# Mutating a nanobody against a NifB/NifX family protein

The target is a NifB/NifX family molybdenum-iron cluster-binding protein from uncultured Cohaesibacter sp.

Target sequence, possibly a single domain: MKIAISTTGNDLSAPVEPKFGRTPYFLIFDTETNTFELIENTMREATGGAGIKAAETIVKRKAQCVITGDCGPKALHALKRSGIKILSAKDVLVSEAIDLCHSNALIEL

Starting nanobody, numbered sequentially along the chain: EVQLVESGGGVVQPGGSLRLSCVASRITYPLGFMAWYRQTPGNQRDWLATITRSDLMIYADSVKGRFTVSRDNAKNTVYLQMNSLRPEDTALYYCRDDRRGYWGQGTLVTVSS

Backbone model:
């Protein structure tokens, strides 16, 4: 399963970014291989629709789950319509969010 | 007051193995999210491996299959087993307590023929 995590940094020690559409990076974690790739969110500065464009990126990368702090209503609807589960993680590192997700301890948005 | 001390570095031939240790002293809490990094002169520290509180182990592509992270909570110690070492693995190796941001002082690994 592929999990997309909004983050401000480039490794697992970075914090989860609260804002889905404006996050600098998405970290795509693969639970089958325990590896990740880092994707720069090049649309984070769009004058409108940053959340929708971010959601399109996640869908194209075939993630089944998103971990973020918050998600705007348009992006949330787009992700849910695509069958993507959205989980909230606040004040945690990427590594902590992965661990909490593994234990089903995150709240679905 | 927590101190992280790495050890086990040294000189080894290509293809060789080393086991690094990171001992946390004066710790008042269980070790949680621990990571290994390395640094060559003039460069940023590169992430290598993370072990989570639940013992999930995650590796950088450059070391996956060659390096193994583990821990012994009774000894407040995290390990990095390094196999099939290559000259490009020559670096100063650090452990880090990710939640608290503490770094050790590092242990030098030199891989040369």
């Amino acid at each position: 399963m592929k999990i997309a995590i909004s983050t401000t940094g480039n490794d697992l020690s970075a914090p989860v970014e609260p804002k889905f559409g404006r996050t600098p990076y998405f970290l795509i974690f693969d639970t089958e291989t325990n590896t990740f790739e880092l994707i720069e969110n090049t649309m984070r500065e769009a004058t409108g629709g940053a959340g929708i464009k971010a959601a399109e990126t996640i869908v194209k990368r075939k993630a089944q789950c998103v971990i973020t702090g918050d998600c705007g209503p348009k992006a949330l609807h787009a992700l849910k319509r695509s069958g993507i589960k959205i989980l909230s993680a606040k004040d945690v590192l990427v590594s902590e969010a992965i661990d909490l997700c593994h234990s089903n301890a995150l709240i679905e948005l | 007051e927590v101190q992280l001390v790495e050890s086990g570095g040294g000189v080894v031939q290509p293809g060789g193995s080393l086991r690094l240790s990171c001992v946390a002293s004066r710790i008042t809490y269980p070790l949680g999210f621990m990571a290994w990094y390395r640094q060559t002169p003039g460069n940023q520290r590169d992430w290598l491996a993370t072990i989570t509180r639940s013992d999930l182990m995650i590796y950088a592509d450059s070391v996956k299959g060659r390096f193994t992270v583990s821990r012994d909570n009774a000894k407040n110690t995290v390990y990095l087993q390094m196999n099939s070492l290559r000259p490009e693995d020559t670096a100063l190796y650090y452990c880090r307590d990710d939640r608290r941001g503490y770094w050790g002082q590092g242990t030098l690994v030199t891989v040369s023929s």

All structures and binding changes here were predicted by a computational model, and none was measured.

## The CDRs along the target's loop and helix

The first mutant, p.Asp98Phe in CDR3, was predicted to weaken binding sharply. The nanobody's Asp98 had rested against Ser13 in a target loop and hydrogen-bonded to it, whereas the mutant could not be placed reliably. Phenylalanine cannot make that bond and may have been too bulky.

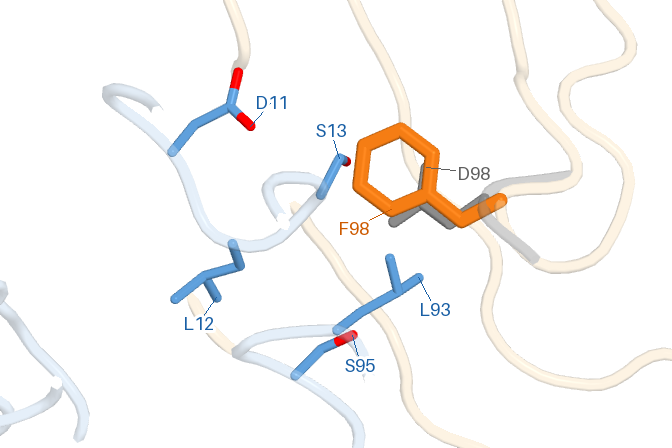
p.Asp98Phe overlaid on the earlier pose near target Asp11, Leu12 and Ser13, with the old side chain gray, the new one orange and target residues blue. Each close-up shows one of several predicted models, with close polar atoms joined by dashes; the discussion ignores those that don't recur across predictions.

With p.Phe33Lys in CDR1, predicted affinity also fell steeply. The ring had lain across Ser95, Glu96 and Asp99 of the target helix, and no dependable pose emerged without it. Lysine might seem a natural partner for those acids, but a broad, flat surface probably mattered more than charge.

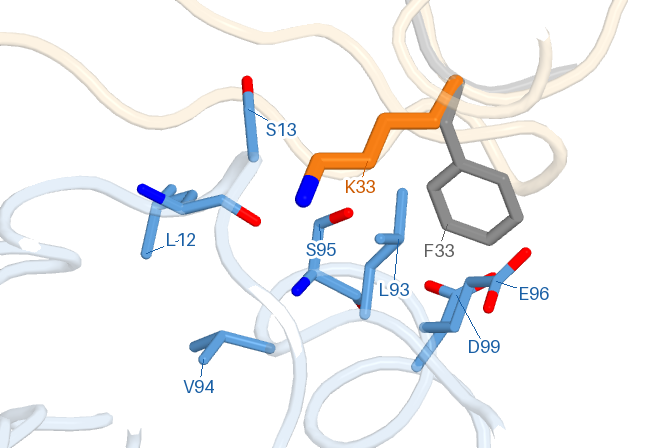
p.Phe33Lys overlaid on the earlier pose, facing target Ser95, Glu96 and Asp99.

The predicted effect of p.Arg96Thr in CDR3 was strongly negative. The arginine had only grazed target Ser13, so its contacts do not explain why the mutant's binding mode became uncertain.

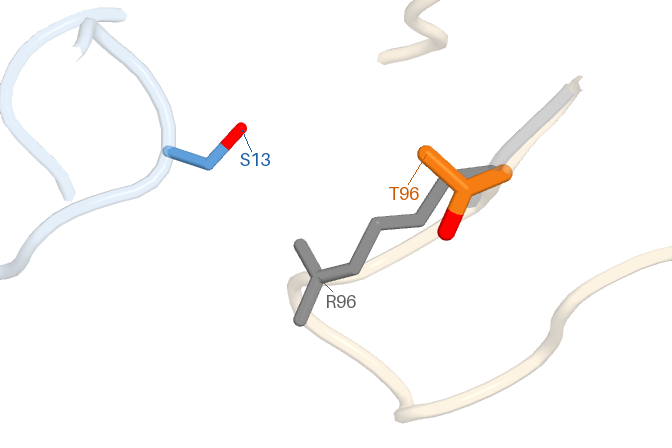
p.Arg96Thr overlaid on the earlier pose beside target Ser13.

The CDR2 mutant p.Leu56Glu + p.Met57Pro + p.Tyr59Asn came out far behind in the prediction. All the original residues had brushed target Asn34, with Leu56 also skimming Phe29, Ile98 and Asp99. No convincing complex formed. A new acid near target Asp99 or a proline constraining the backbone could have hurt, but the effects cannot be separated.

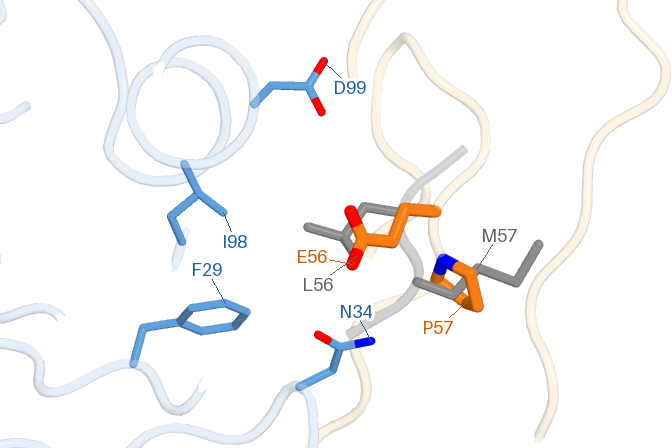
p.Leu56Glu and p.Met57Pro overlaid on the earlier pose near target Phe29, Asn34, Ile98 and Asp99.

In CDR1, p.Ala35Asn was predicted to destabilize the complex. Both side chains made only glancing contact with target Ser13. Elsewhere, the backbone of binder Met57 and Tyr59 gained hydrogen bonds to target Asn34, but framework Tyr37 and Trp47 let go of target Asp11, and binder Arg99 lost its packing against target Glu96. The larger residue may have shifted the nanobody's seating.

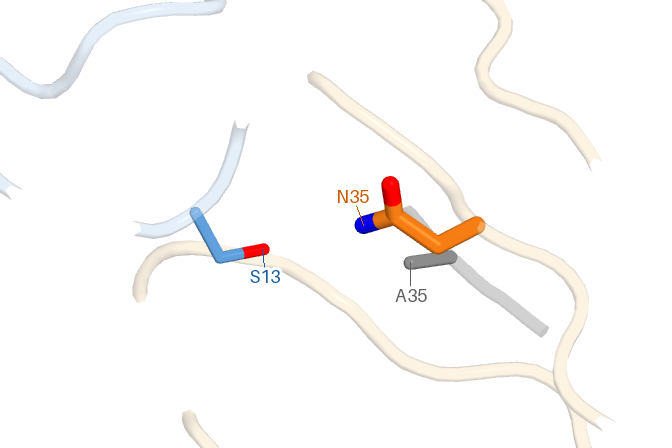
p.Ala35Asn next to target Ser13.

Combining p.Phe33Thr + p.Asp98Asn + p.Arg99Phe caused a large drop in predicted affinity. It removed the ring on the target helix, altered the partner of target Ser13, and took away the arginine that had salt-bridged to target Glu96 and bonded to the backbone of target Asp91. Any of these could have left the pose unresolved.

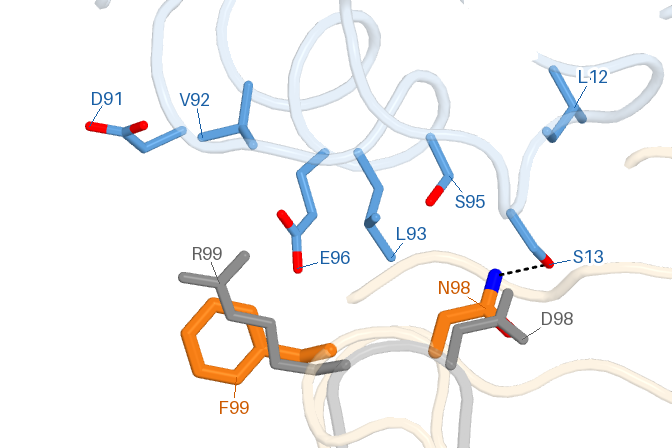
p.Asp98Asn and p.Arg99Phe with target Ser13, Asp91 and Glu96 among the surrounding residues.

## CDR1 and the neighborhood of target Leu12

The mutation p.Gly32Leu was predicted to strengthen binding and became part of the baseline. Neither residue kept steady contact with the target, but Arg53 in CDR2 gained a salt bridge to target Asp99. Replacing a flexible glycine may have steadied CDR1 and its neighbors.

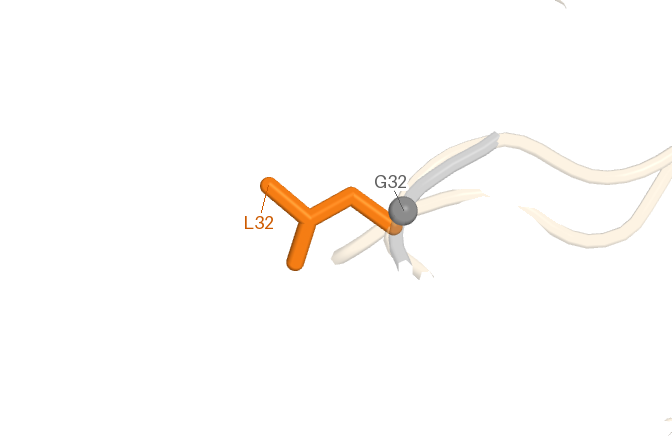
p.Gly32Leu, with no target residue close enough to draw.

Against this new baseline, p.Thr50Leu in CDR2 lowered predicted affinity. Leucine kept the threonine's contact with target Leu12 and reached Ser95 too, while binder Tyr37 lost its hydrogen bond to target Asp11. Pairing leucines is chemically reasonable, but the extra bulk may not have fitted among the neighbors it had here.

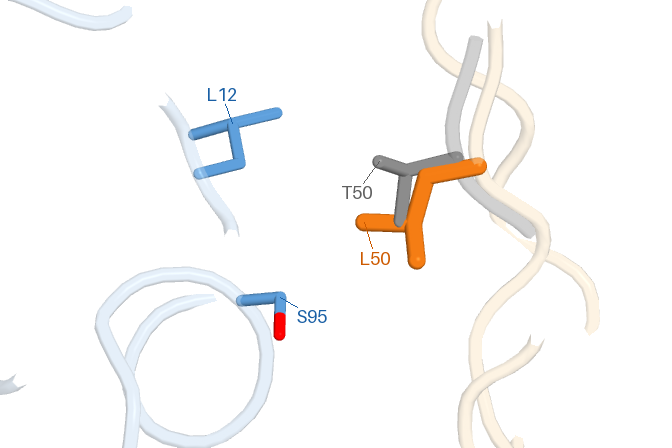
p.Thr50Leu beside target Leu12 and Ser95.

The CDR1 mutant p.Pro30Arg came out ahead in the prediction and was carried forward. Position 30 had no lasting target contact before or after. Binder Ile58 gained contact with target Ile98, and binder Tyr59 formed a backbone hydrogen bond with target Asn34, although binder Asp98 lost its bond to target Ser13. The benefit seems indirect, perhaps from a change in loop shape.

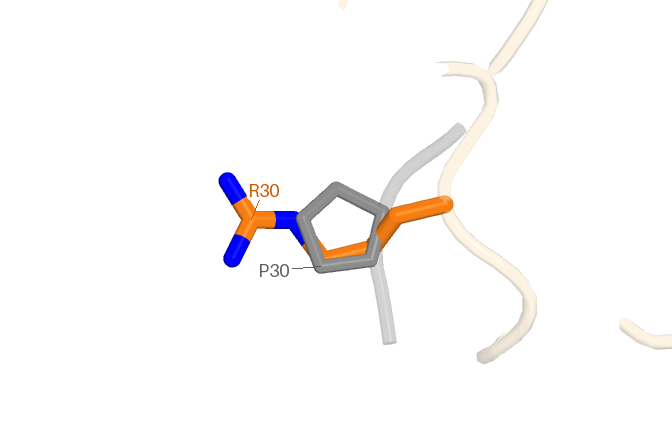
p.Pro30Arg, with no target residue within drawing range.

## The target helix and nearby Ser13

Introducing p.Asp98Tyr was predicted to destabilize the complex severely. The aspartate had still sat against target Ser13, and with tyrosine the model found no trustworthy arrangement. Since the hydrogen bond was already absent from this baseline, the ring's size or the lost charge is a likelier cause.

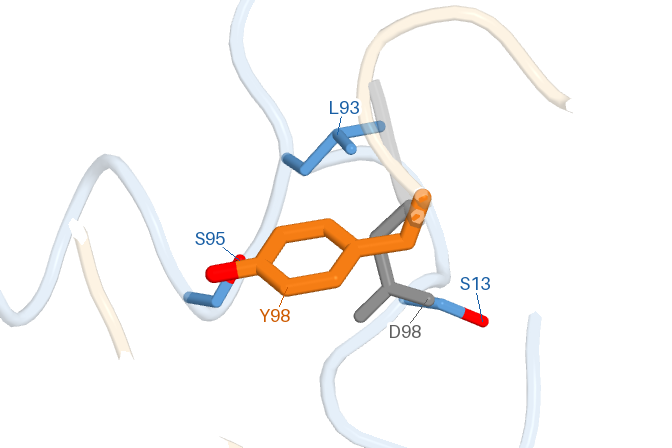
p.Asp98Tyr near target Ser13, Leu93 and Ser95.

Predicted affinity increased with p.Phe33Tyr + p.Thr50Leu + p.Thr52Met, which became the baseline. Tyr33 preserved the ring's contacts with target Ser95, Glu96 and Asp99 and added a hydrogen bond to Asp99. Met52 gave up the threonine's bond to that same acid but spread across target Ser95, Ile98 and Asp99, as suits a long, flexible, nonpolar chain. Leu50 stayed against target Leu12.

Around them, binder Trp47 gained a hydrogen bond to target Ser13 while leaving Leu12, and binder Ile58 traded target Ile98 for Asn34 and Phe36. Binder Tyr37 lost its bond to target Asp11. No single mutation can take the credit, and Leu50, unfavorable alone earlier, was either helped by its new context or outweighed by its partners.

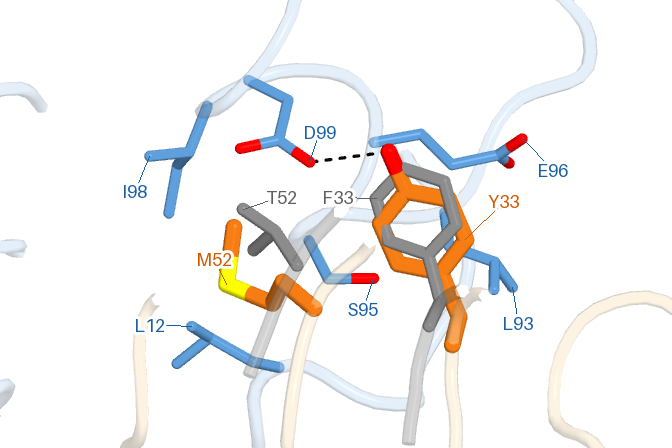
p.Phe33Tyr and p.Thr52Met against target Ser95, Glu96, Ile98 and Asp99.

For p.Arg96Gly, the predicted effect was heavily negative. As with threonine here, the pose became unreliable even though the arginine had scarcely reached target Ser13. It may support the shape of CDR3, something target contacts would not reveal.

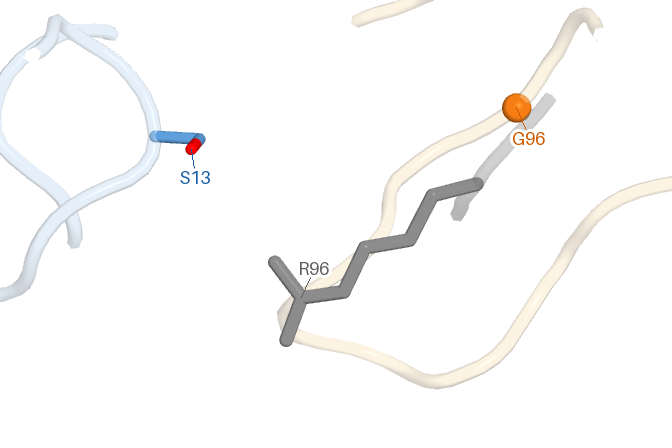
p.Arg96Gly beside target Ser13.

## The target's strands and the CDR2 and CDR3 contacts

In CDR2, p.Ile58Tyr was predicted to weaken binding greatly. Isoleucine had nestled among target Leu12, Phe29, Asn34 and Phe36, and tyrosine retained all but Phe36. This largely hydrophobic patch appears to suit a compact, branched side chain better than a long ring with a polar tip.

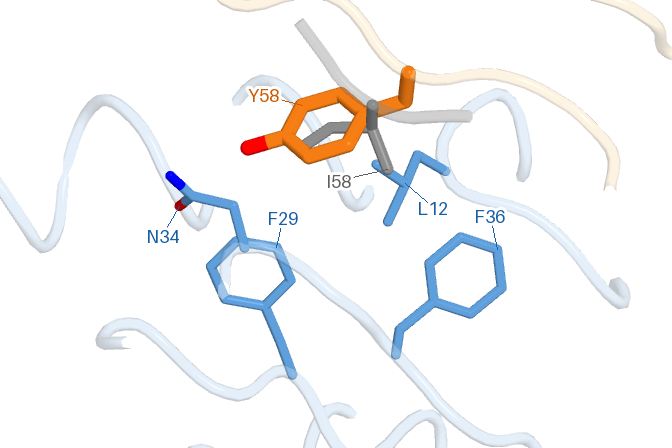
p.Ile58Tyr among target Leu12, Phe29, Asn34 and Phe36.

The mutant p.Ser54Arg + p.Leu56Phe + p.Arg99Phe fell far behind in the prediction. Ser54 had hydrogen-bonded to target Asp99, Leu56 had leaned on target Asn34, and Arg99 had salt-bridged to target Glu96. The mutant had no credible docking position. Phenylalanine cannot replace that salt bridge, though it was never tested alone at position 99.

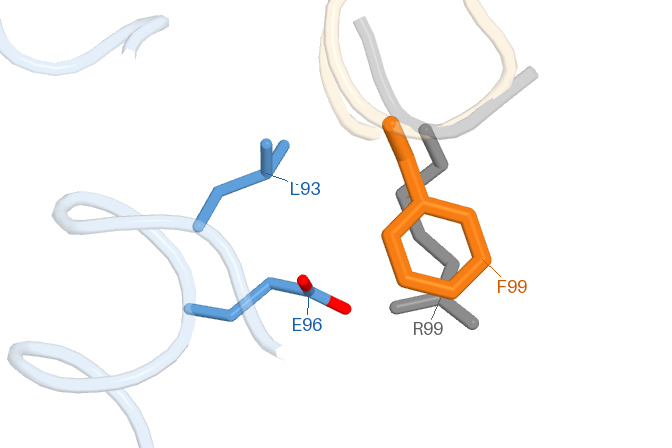
p.Arg99Phe overlaid on the earlier pose near target Leu93 and Glu96.

Tried on the current baseline, p.Asp98Tyr again decreased predicted affinity, though less drastically. This time the ring settled against target Leu12 and Ser13, without the hydrogen bond to Ser13 that the aspartate had regained. Binder Trp47 lost its hold on target Asp11 and Ser13, and binder Ile58 slipped off target Asn34, suggesting that the ring displaced other contacts.

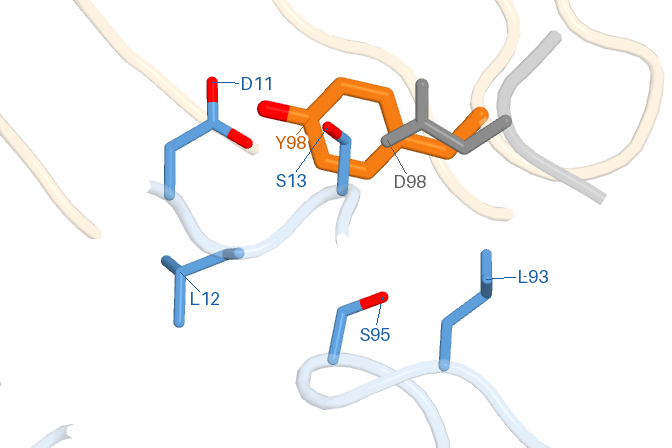
p.Asp98Tyr alongside target Asp11, Leu12 and Ser13.

Together, p.Arg53Tyr + p.Leu56Phe + p.Asp98Ser were predicted to destabilize the complex substantially. Each replacement kept its predecessor's contacts: Tyr53 lightly met target Asp99, Phe56 lay against target Asn34, and Ser98 hydrogen-bonded to target Ser13. Binder Tyr37 recovered target Asp11, while binder Trp47 lost its bond to target Ser13 and binder Ile58 left target Phe36. These modest shifts do not readily explain so large a decline.

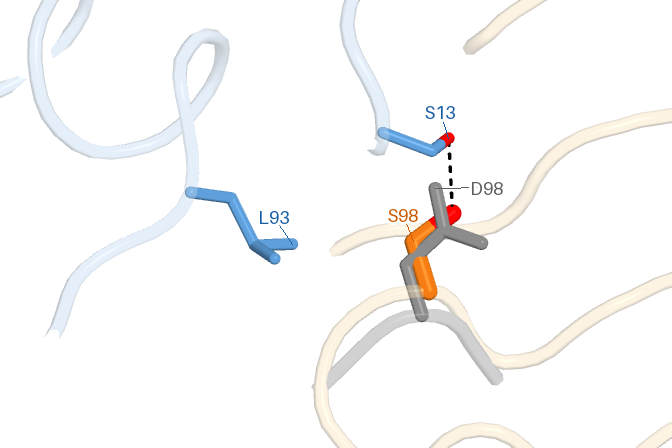
p.Asp98Ser near target Ser13 and Leu93.

The CDR2 mutation p.Tyr59Phe left predicted binding essentially unchanged and was not kept. Tyrosine had only brushed target Phe36, and phenylalanine made no consistent contact, so the hydroxyl apparently contributed little.

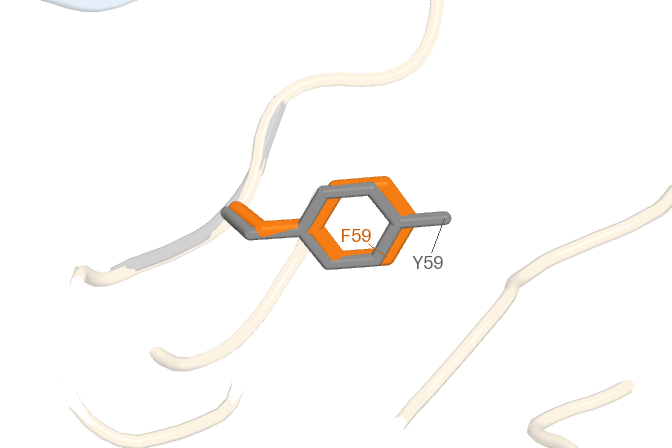
p.Tyr59Phe, with no target residue near enough to show.

The predicted effect of p.Leu50Thr + p.Met52Leu + p.Leu56Ile was negative. Thr50 still met target Leu12, and Leu52 covered the same helix residues as methionine, while position 56 moved from target Asn34 to His102. Binder Trp47 lost target Asp11, and both it and binder Asp98 lost their hydrogen bonds to target Ser13. Changes in CDR2 shape may have loosened the grip on the target loop.

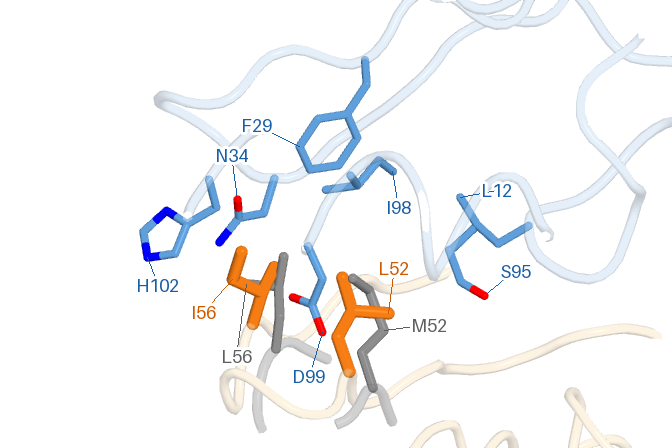
p.Met52Leu and p.Leu56Ile near target Asn34, Ser95, Ile98, Asp99 and His102.

## The whole interface

The best design carried p.Pro30Arg + p.Gly32Leu + p.Phe33Tyr + p.Thr50Leu + p.Thr52Met. It was predicted to bind far better than the starting nanobody, and its modelled interface was confident.

Final sequence: EVQLVESGGGVVQPGGSLRLSCVASRITYRLLYMAWYRQTPGNQRDWLALIMRSDLMIYADSVKGRFTVSRDNAKNTVYLQMNSLRPEDTALYYCRDDRRGYWGQGTLVTVSS

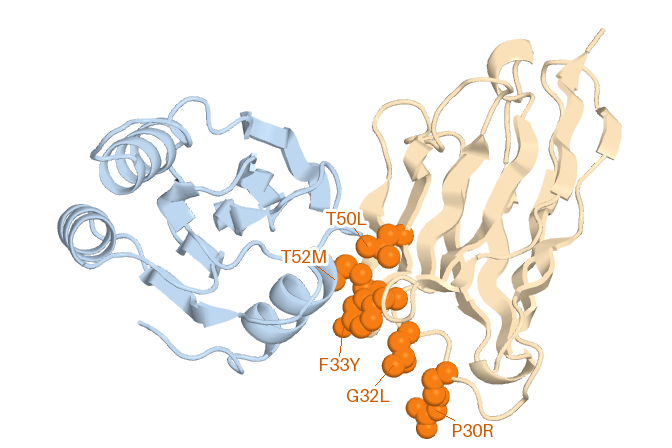
The final complex, with the target pale blue, the nanobody pale orange and side chains that differ from the start as orange spheres.

Along the target helix, the predictions favor an aromatic ring at binder position 33, with tyrosine able to bond to target Asp99. They also favor a flexible hydrophobic Met52 reaching target Ile98, although Tyr33 and Met52 were only introduced together. Binder Ser54 and Arg99 supply a small hydrogen-bond donor for target Asp99 and a positive charge for target Glu96.

On the target's loop and strands, the favored arrangement has binder Trp47 against Asp11, Ser13 and Phe36, and the small, polar binder Asp98 at Ser13. A compact aliphatic Ile58 fills the patch around target Leu12, Phe29 and Phe36. Binder Leu56 rests on target Asn34, and binder Leu50 meets target Leu12 but belongs with its accompanying mutations. Away from direct contact, Arg30 and Leu32 each improved predicted binding.

The predictions argue against aromatic rings at binder positions 58 and 98, lysine at 33, asparagine at 35, and replacing Arg96 with a small residue, however little of the target it seems to touch.